The target is SigW, an ECF RNA polymerase sigma factor from Bacillota: MKDLNIPYIAGLVIRAQHSDSDAFAELYALTYNKVYNYTRHYLRDDFLAQDAMQEVYILALKNIGKLNDPTVFIAWLNRICFHVCYDMTQKNRPQNDCQVLSQEILDILQDPHLDANPELHYQQKDEYSRLAEALEQLPFNEKQVLIMRYYNDMKLEEIAAAMEISRSSVKRYIASGQEHLKESMKG

The starting design is a 90-residue minibinder: DREFLRLFFRALGNFLFALEGLRRGRISEEEIYRLIRYYVRRFEEFGGRYDFRYFLRMMYRAAVLVFPELRPVIERFMRFFEEELERVFR

Modelled complex:
Amino acid sequence: MKDLNIPYIAGLVIRAQHSDSDAFAELYALTYNKVYNYTRHYLRDDFLAQDAMQEVYILALKNIGKLNDPTVFIAWLNRICFHVCYDMTQKNRPQNDCQVLSQEILDILQDPHLDANPELHYQQKDEYSRLAEALEQLPFNEKQVLIMRYYNDMKLEEIAAAMEISRSSVKRYIASGQEHLKESMKG
Amino acid sequence: DREFLRLFFRALGNFLFALEGLRRGRISEEEIYRLIRYYVRRFEEFGGRYDFRYFLRMMYRAAVLVFPELRPVIERFMRFFEEELERVFR
Repeated sequence: MKDLNIPYIAGLVIRAQHSDSDAFAELYALTYNKVYNYTRHYLRDDFLAQDAMQEVYILALKNIGKLNDPTVFIAWLNRICFHVCYDMTQKNRPQNDCQVLSQEILDILQDPHLDANPELHYQQKDEYSRLAEALEQLPFNEKQVLIMRYYNDMKLEEIAAAMEISRSSVKRYIASGQEHLKESMKG
Repeated sequence: DREFLRLFFRALGNFLFALEGLRRGRISEEEIYRLIRYYVRRFEEFGGRYDFRYFLRMMYRAAVLVFPELRPVIERFMRFFEEELERVFR
């Protein structure tokens, strides 16, 4: 499902490639909720997800000048999201950085002259749906391929590149993931 | 370089999170001014990079795009942020 105007985003990308900070800020504003939701879903930890989102945009800022086709910015960003989250799960990313970030907010809000106890969480319950629950029960590769295909609107070749698997494996995971979803949704 | 960018995007994310709290009545303007002072101190630790206007412009634009109804208060916050950074890096 596409929520974004591709020609408009491509224009922003071209401006950002020429150091237009307003254009990059707009790209960030248009995408940061989706990036955060992706990393939160992948990592299942709000603090790790915030850390992953920061890394995604650092990489995007540093590398946007190398993007040859501005019209594929969203797919390119999603590929960065996948690799950042994958690396974090392989490297046992320390939760201390995310907790320090949250503690930084709490420390600021807990002024010594004020007894602050705001619930800085969070728990934005985007929703419980039968589909979300069924997706959670899928084997990892099936879940990730379906998310990339249908939430992120990635083409099969882009998914294959992002996950470093063959296109035939992507097709197989889509087919088996759809079958498992049909079984889970059967009511 | 990476450490500076990490600090900047952390500041941007926390600023947007704090603005959502302000919109919902969970965070006061004074708490956001304290957040800004905290990040001014963190940027000072990176030394005298006086060319922070690029990054403050990005922060301003992103905040206004996400919270257009908060534009007047965002302008006050960003003016304060800029003034504090200029004071520190003089």

The site is mostly helical. The binder's first helix lies across the target's F24, Y28, Y57, I58 and L61, while its third follows the target stretch from S21 to Y32. Salt bridges reach the target's D22, D51 and E55. All structures and binding effects here are computed, not measured, and may be mistaken.

Each mutant is compared with the parent sequence, the best design so far. Substitutions always refer to the binder.

## Mutant 1

What does F9Y + R34H + Y54L + F55Y do to the starting design?

Result: Predicted binding is sharply reduced, and no reliable complex emerges. The binder's F9 normally sits among the target's F24, Y28, Y57, I58 and L61, where an added hydroxyl may be hard to accommodate. Binder Y54, which meets target S21, also changes, as do two positions with little or no contact, so the cause stays open.

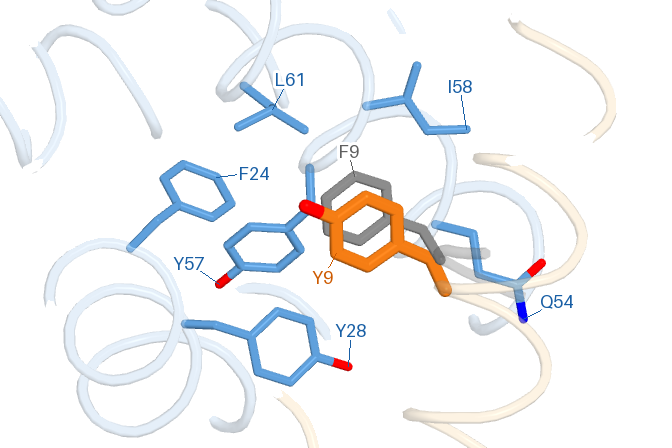
F9Y near the target's F24, Y28 and Y57, with the old side chain gray, the new one orange and target residues blue. These views use one predicted model apiece and draw its polar contacts as dashes; a bond that most other predictions lack is treated as absent in the text.

## Mutant 2

What happens with R10Q alone?

Result: It outperforms the start in silico and becomes the parent sequence. Glutamine rests against the target's Q54, as arginine did. Nearby, the binder's R6 loses its contact with target I58 but also its closeness to the positively charged target R93. Less charge repulsion may explain the gain.

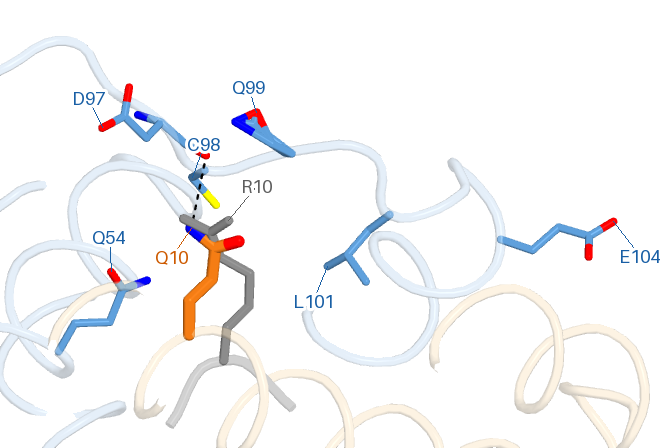
R10Q with the target's Q54, L101 and E104.

## Mutant 3

How does Q10H + N14H + R24M + R61Y fare?

Result: Predicted binding is reduced, and the binder settles differently. Position 14 trades contact with the target's L101 for a hydrogen bond to its Q50, while positions 10 and 61 keep their partners. Methionine cannot maintain the salt bridge from binder R24 to target D111, one possible cost among these changes.

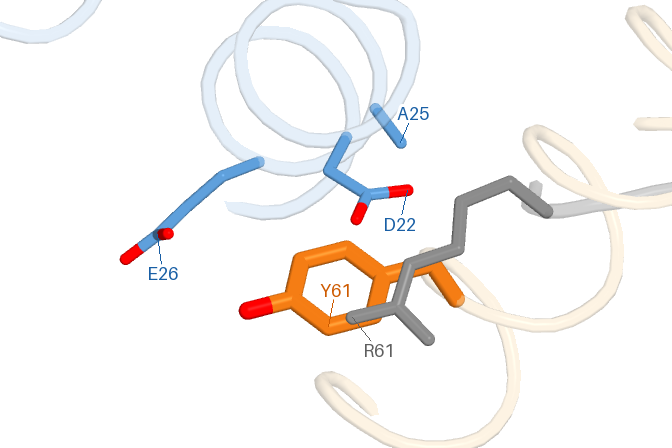
R61Y beside the target's D22, A25 and E26.

## Mutant 4

Does R2Q, at the start of the first helix, make a difference?

Result: Predicted binding is essentially unchanged, so the parent sequence stays. A salt bridge to the target's E55 gives way to hydrogen bonds with its E55 and K62. These plausibly make up for the lost charge pair.

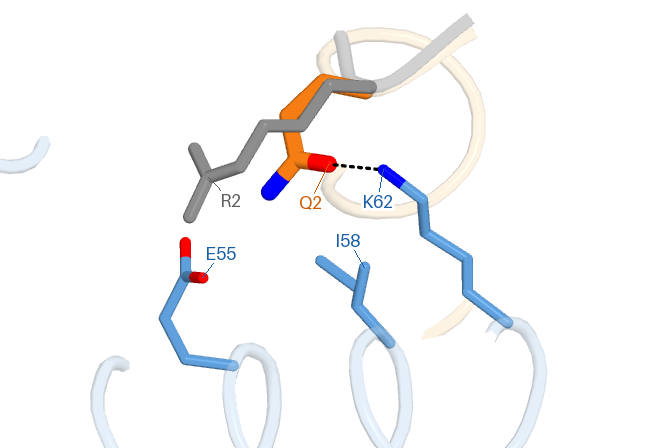
R2Q with the target's E55, I58 and K62.

## Mutant 5

What is the effect of L12V + N14V + L16F + A18K, all in the first helix?

Result: This mutant underperforms in silico. Binder positions 12 and 16 still meet the target's Y28, and 16 its Y32, but the binder moves. Position 14 leaves target L101, binder F17 loses target Y36, and the new lysine only grazes target M148. Together, the new shapes may fit this surface less well.

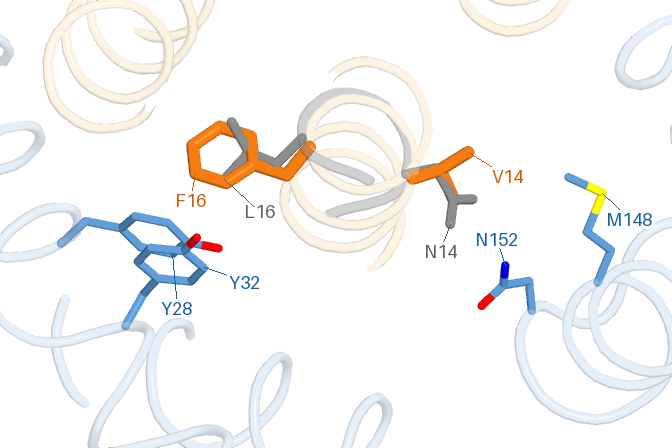
L16F and N14V with the target's Y28, Y32, M148 and N152.

## Mutant 6

How does the design respond to F17N?

Result: Predicted binding is about the same, and the substitution is not kept. The phenylalanine lay against the target's Y32, Y36 and L109, whereas asparagine only brushes target I147 in a rearranged complex. The contacts do not explain why losing the ring costs so little.

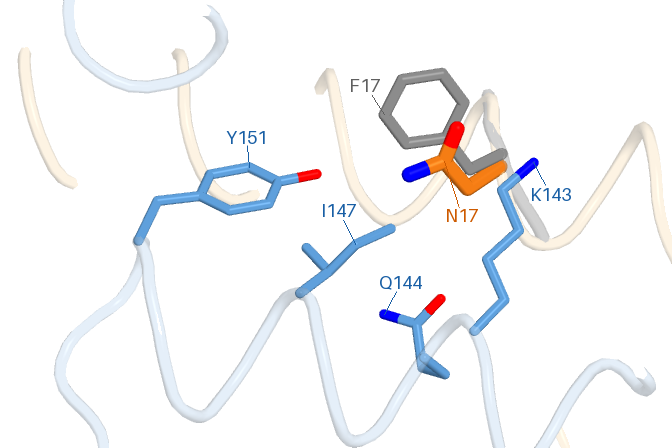
F17N near the target's K143, Q144, I147 and Y151.

## Mutant 7

What about F17Q + V66A?

Result: The pair reduces predicted binding, and the binder is repositioned. Glutamine 17 makes only glancing contact with the target's Y36 and Q50. In the third helix, alanine loses valine's contact with target A29 and hardly reaches target Y32. Since F17N was tolerated, V66A is a reasonable suspect, though it is not tested alone.

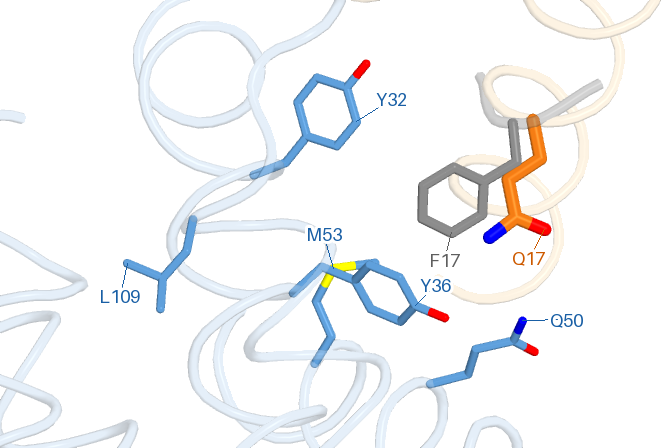
F17Q among the target's Y32, Y36, Q50 and L109.

## Mutant 8

What comes of R53D + R61K in the third helix?

Result: Predicted binding is improved, and both substitutions join the parent sequence. The contacts offer no clear reason. Binder position 53 has no lasting partner before or after, and lysine 61 lies against the target's D22 and A25 just as arginine did, keeping a positive charge near that aspartate.

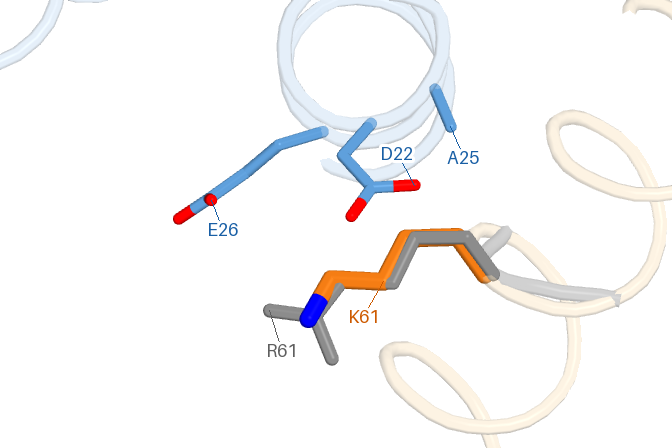
R61K beside the target's D22, A25 and E26.

## Mutant 9

Where does F9H + Q10R take the design?

Result: It underperforms badly in silico, with no dependable placement on the target. Histidine puts a smaller, polar ring into the hydrophobic cluster around the target's F24, Y28 and Y57. Q10R also undoes the earlier gain beside target Q54, so both may contribute.

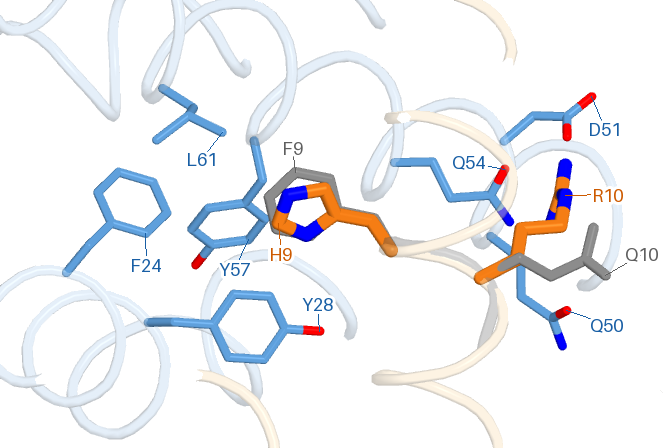
F9H and Q10R with the target's F24, Y28, Q54 and Y57.

## Mutant 10

How does L5F + L16D + Y54L + F55L compare?

Result: Predicted binding is greatly reduced, and the binder finds no convincing position. Its L5 had contacted the target's I58 and K62, and its L16 the target's Y28 and Y32. Aspartate against those aromatic rings could be costly, but the bulkier residue 5 and the two third-helix changes cannot be ruled out.

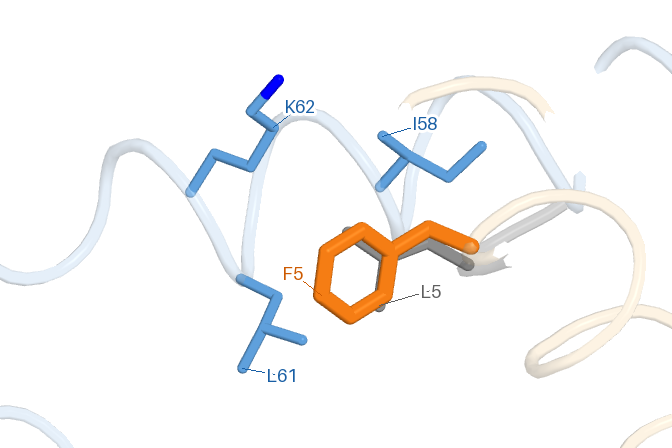
L5F next to the target's I58, L61 and K62.

## Mutant 11

Does F89V, in the fourth helix, matter?

Result: Predicted binding is effectively unchanged, and the parent sequence stands. Neither side chain makes sustained contact with the target, which fits the neutral outcome.

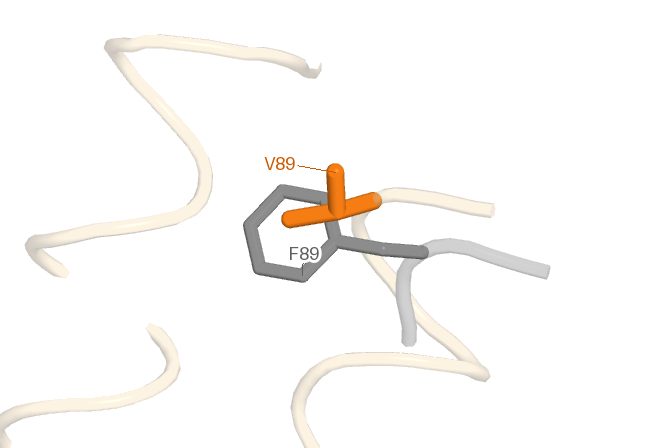
F89V, with no target residue close enough to draw.

## Mutant 12

What follows from F9M + Y54E + R57E + L65I?

Result: Predicted binding is reduced by a wide margin. Methionine 9 keeps part of the ring's surroundings but loses the target's F24 and I58. R57E replaces a salt bridge to target D22 with two negative charges side by side. Positions 54 and 65 keep their partners. Poorer packing and repulsion are both plausible causes.

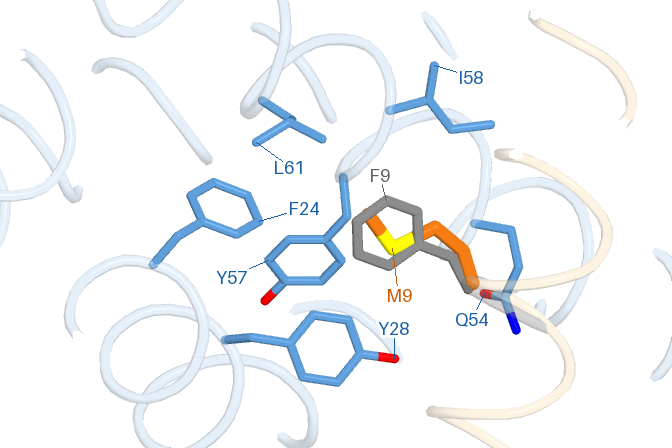
F9M among the target's F24, Y28, Y57, I58 and L61.

## Mutant 13

What does F9L do by itself?

Result: It falls far below the parent sequence in silico. Leucine retains the target's Y57 and I58 but loses its F24, Y28, Q54 and L61. The binder also moves, separating its L5 from target K62 and its V66 from target Y32. Hydrophobicity alone appears insufficient here, and the pocket seems to suit phenylalanine's broad, flat, nonpolar ring.

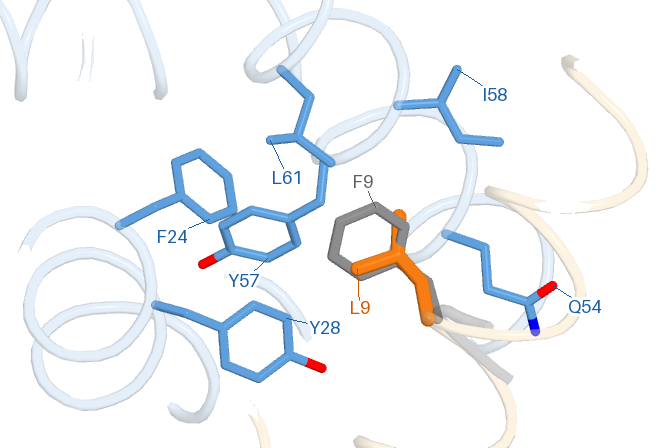
F9L among the target's F24, Y28, Y57, I58 and L61.

## Mutant 14

How does Q10L + G13E + Y54D + M58W perform?

Result: Predicted binding is reduced. Glutamate 13 adds hydrogen bonds to the target's Q50 and the backbone of its Q54, and tryptophan 58 extends to target S21 and Y28. However, binder position 54 loses target S21, binder F9 loses target F24, and binder L5 loses target K62. The larger side chains may gain their contacts by disturbing existing ones.

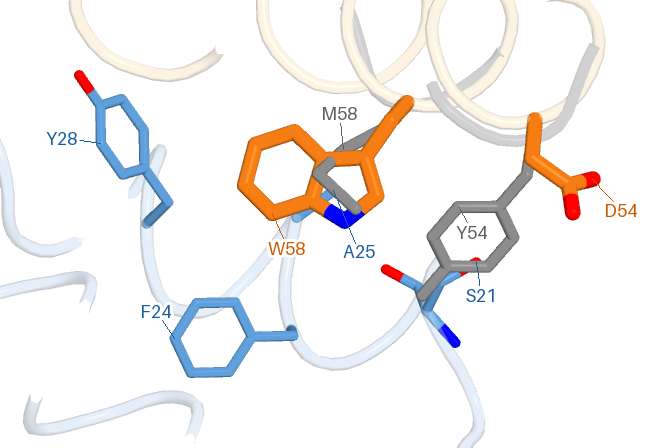
M58W and Y54D with the target's S21, F24, A25 and Y28.

## Mutant 15

What is the outcome of F17M?

Result: Predicted binding is roughly unchanged, so phenylalanine remains. Its contact with the target's Y36 is replaced by a light touch on target Q50 as the binder readjusts. As with F17N, the ring appears dispensable.

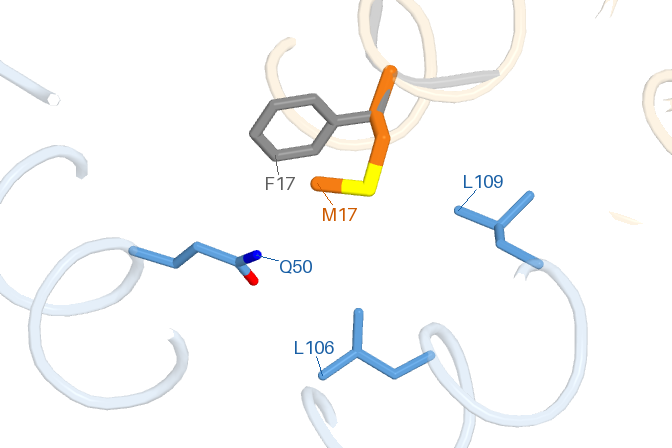
F17M near the target's Q50, L106 and L109.

## Mutant 16

And M58E, in the third helix?

Result: The mutant underperforms severely in silico and yields no trustworthy complex. Methionine had rested on the target's F24 and A25. Glutamate would bring a charge onto that nonpolar patch, near the target's acidic D20 and D22, which probably accounts for the loss.

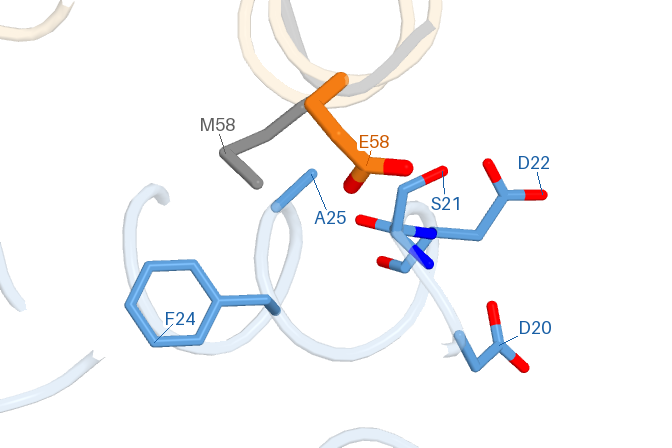
M58E with the target's D20, S21, D22, F24 and A25.

## Mutant 17

What does L16V + F55Y + M59A + R90Q bring?

Result: Predicted binding is improved, and all four are carried forward. Valine 16 keeps the target's Y32 but gives up its Y28. Position 55 still just skims target L61, and positions 59 and 90 have no stable partner. The contacts do not explain the gain, and no single substitution can claim it. F55Y also appeared in mutant 1, so it is tolerated at least in this setting.

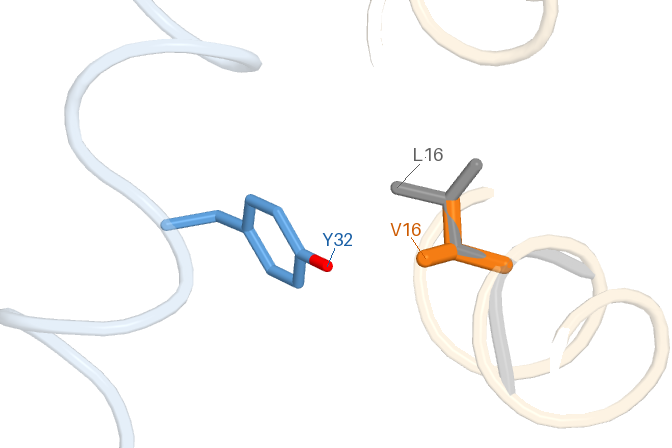
L16V beside the target's Y32.

## Mutant 18

What happens with Y38W in the second helix?

Result: Predicted binding is about unchanged, and tyrosine is retained. It hydrogen bonds to the backbone of the target's V100 and lies against target L101 and I105, while tryptophan holds none of these contacts. That suggests this patch contributes little.

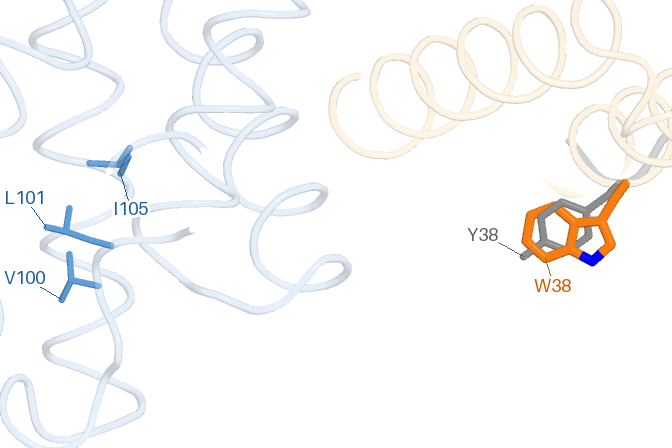
Y38W with the target's V100, L101 and I105.

## What the predictions favor

The best design is mutant 17, which carries R10Q + L16V + R53D + F55Y + M59A + R61K + R90Q. It far outperforms the start in silico, and its interface is predicted with confidence.

Its sequence is: DREFLRLFFQALGNFVFALEGLRRGRISEEEIYRLIRYYVRRFEEFGGRYDFDYYLRMAYKAAVLVFPELRPVIERFMRFFEEELERVFQ

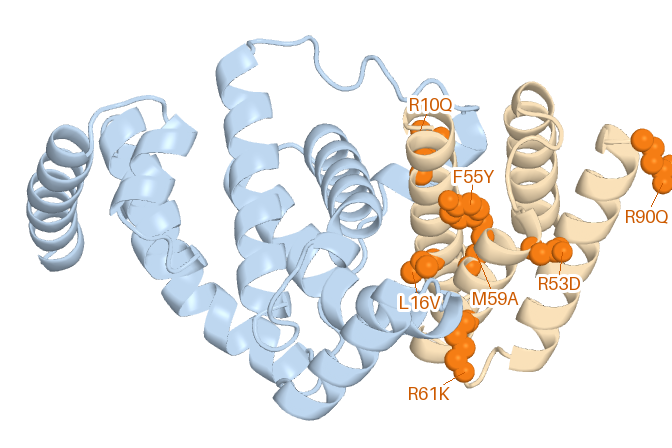
The final complex, with the target pale blue, the binder pale orange and side chains that differ from the start shown as orange spheres.

The predictions favor phenylalanine at binder position 9, among the target's F24, Y28, Y57, I58 and L61. Every mutant replacing it fares much worse, including leucine alone. They also favor a nonpolar residue at binder position 58, with methionine over the target's F24 and A25. At position 10, beside target Q54, neutral glutamine is preferred to arginine.

Combined substitutions give weaker support for valine or leucine at binder position 16 and valine at 66, both against target Y32, and for positive residues at 57 and 61 near target D22. Binder positions 2, 17, 38 and 89 tolerate the single changes tried.

For predicted binding, the things to avoid are a smaller or more polar residue in the aromatic pocket, negative charge facing the target's D22 and F24, and added bulk that wins new contacts while displacing the central phenylalanine's.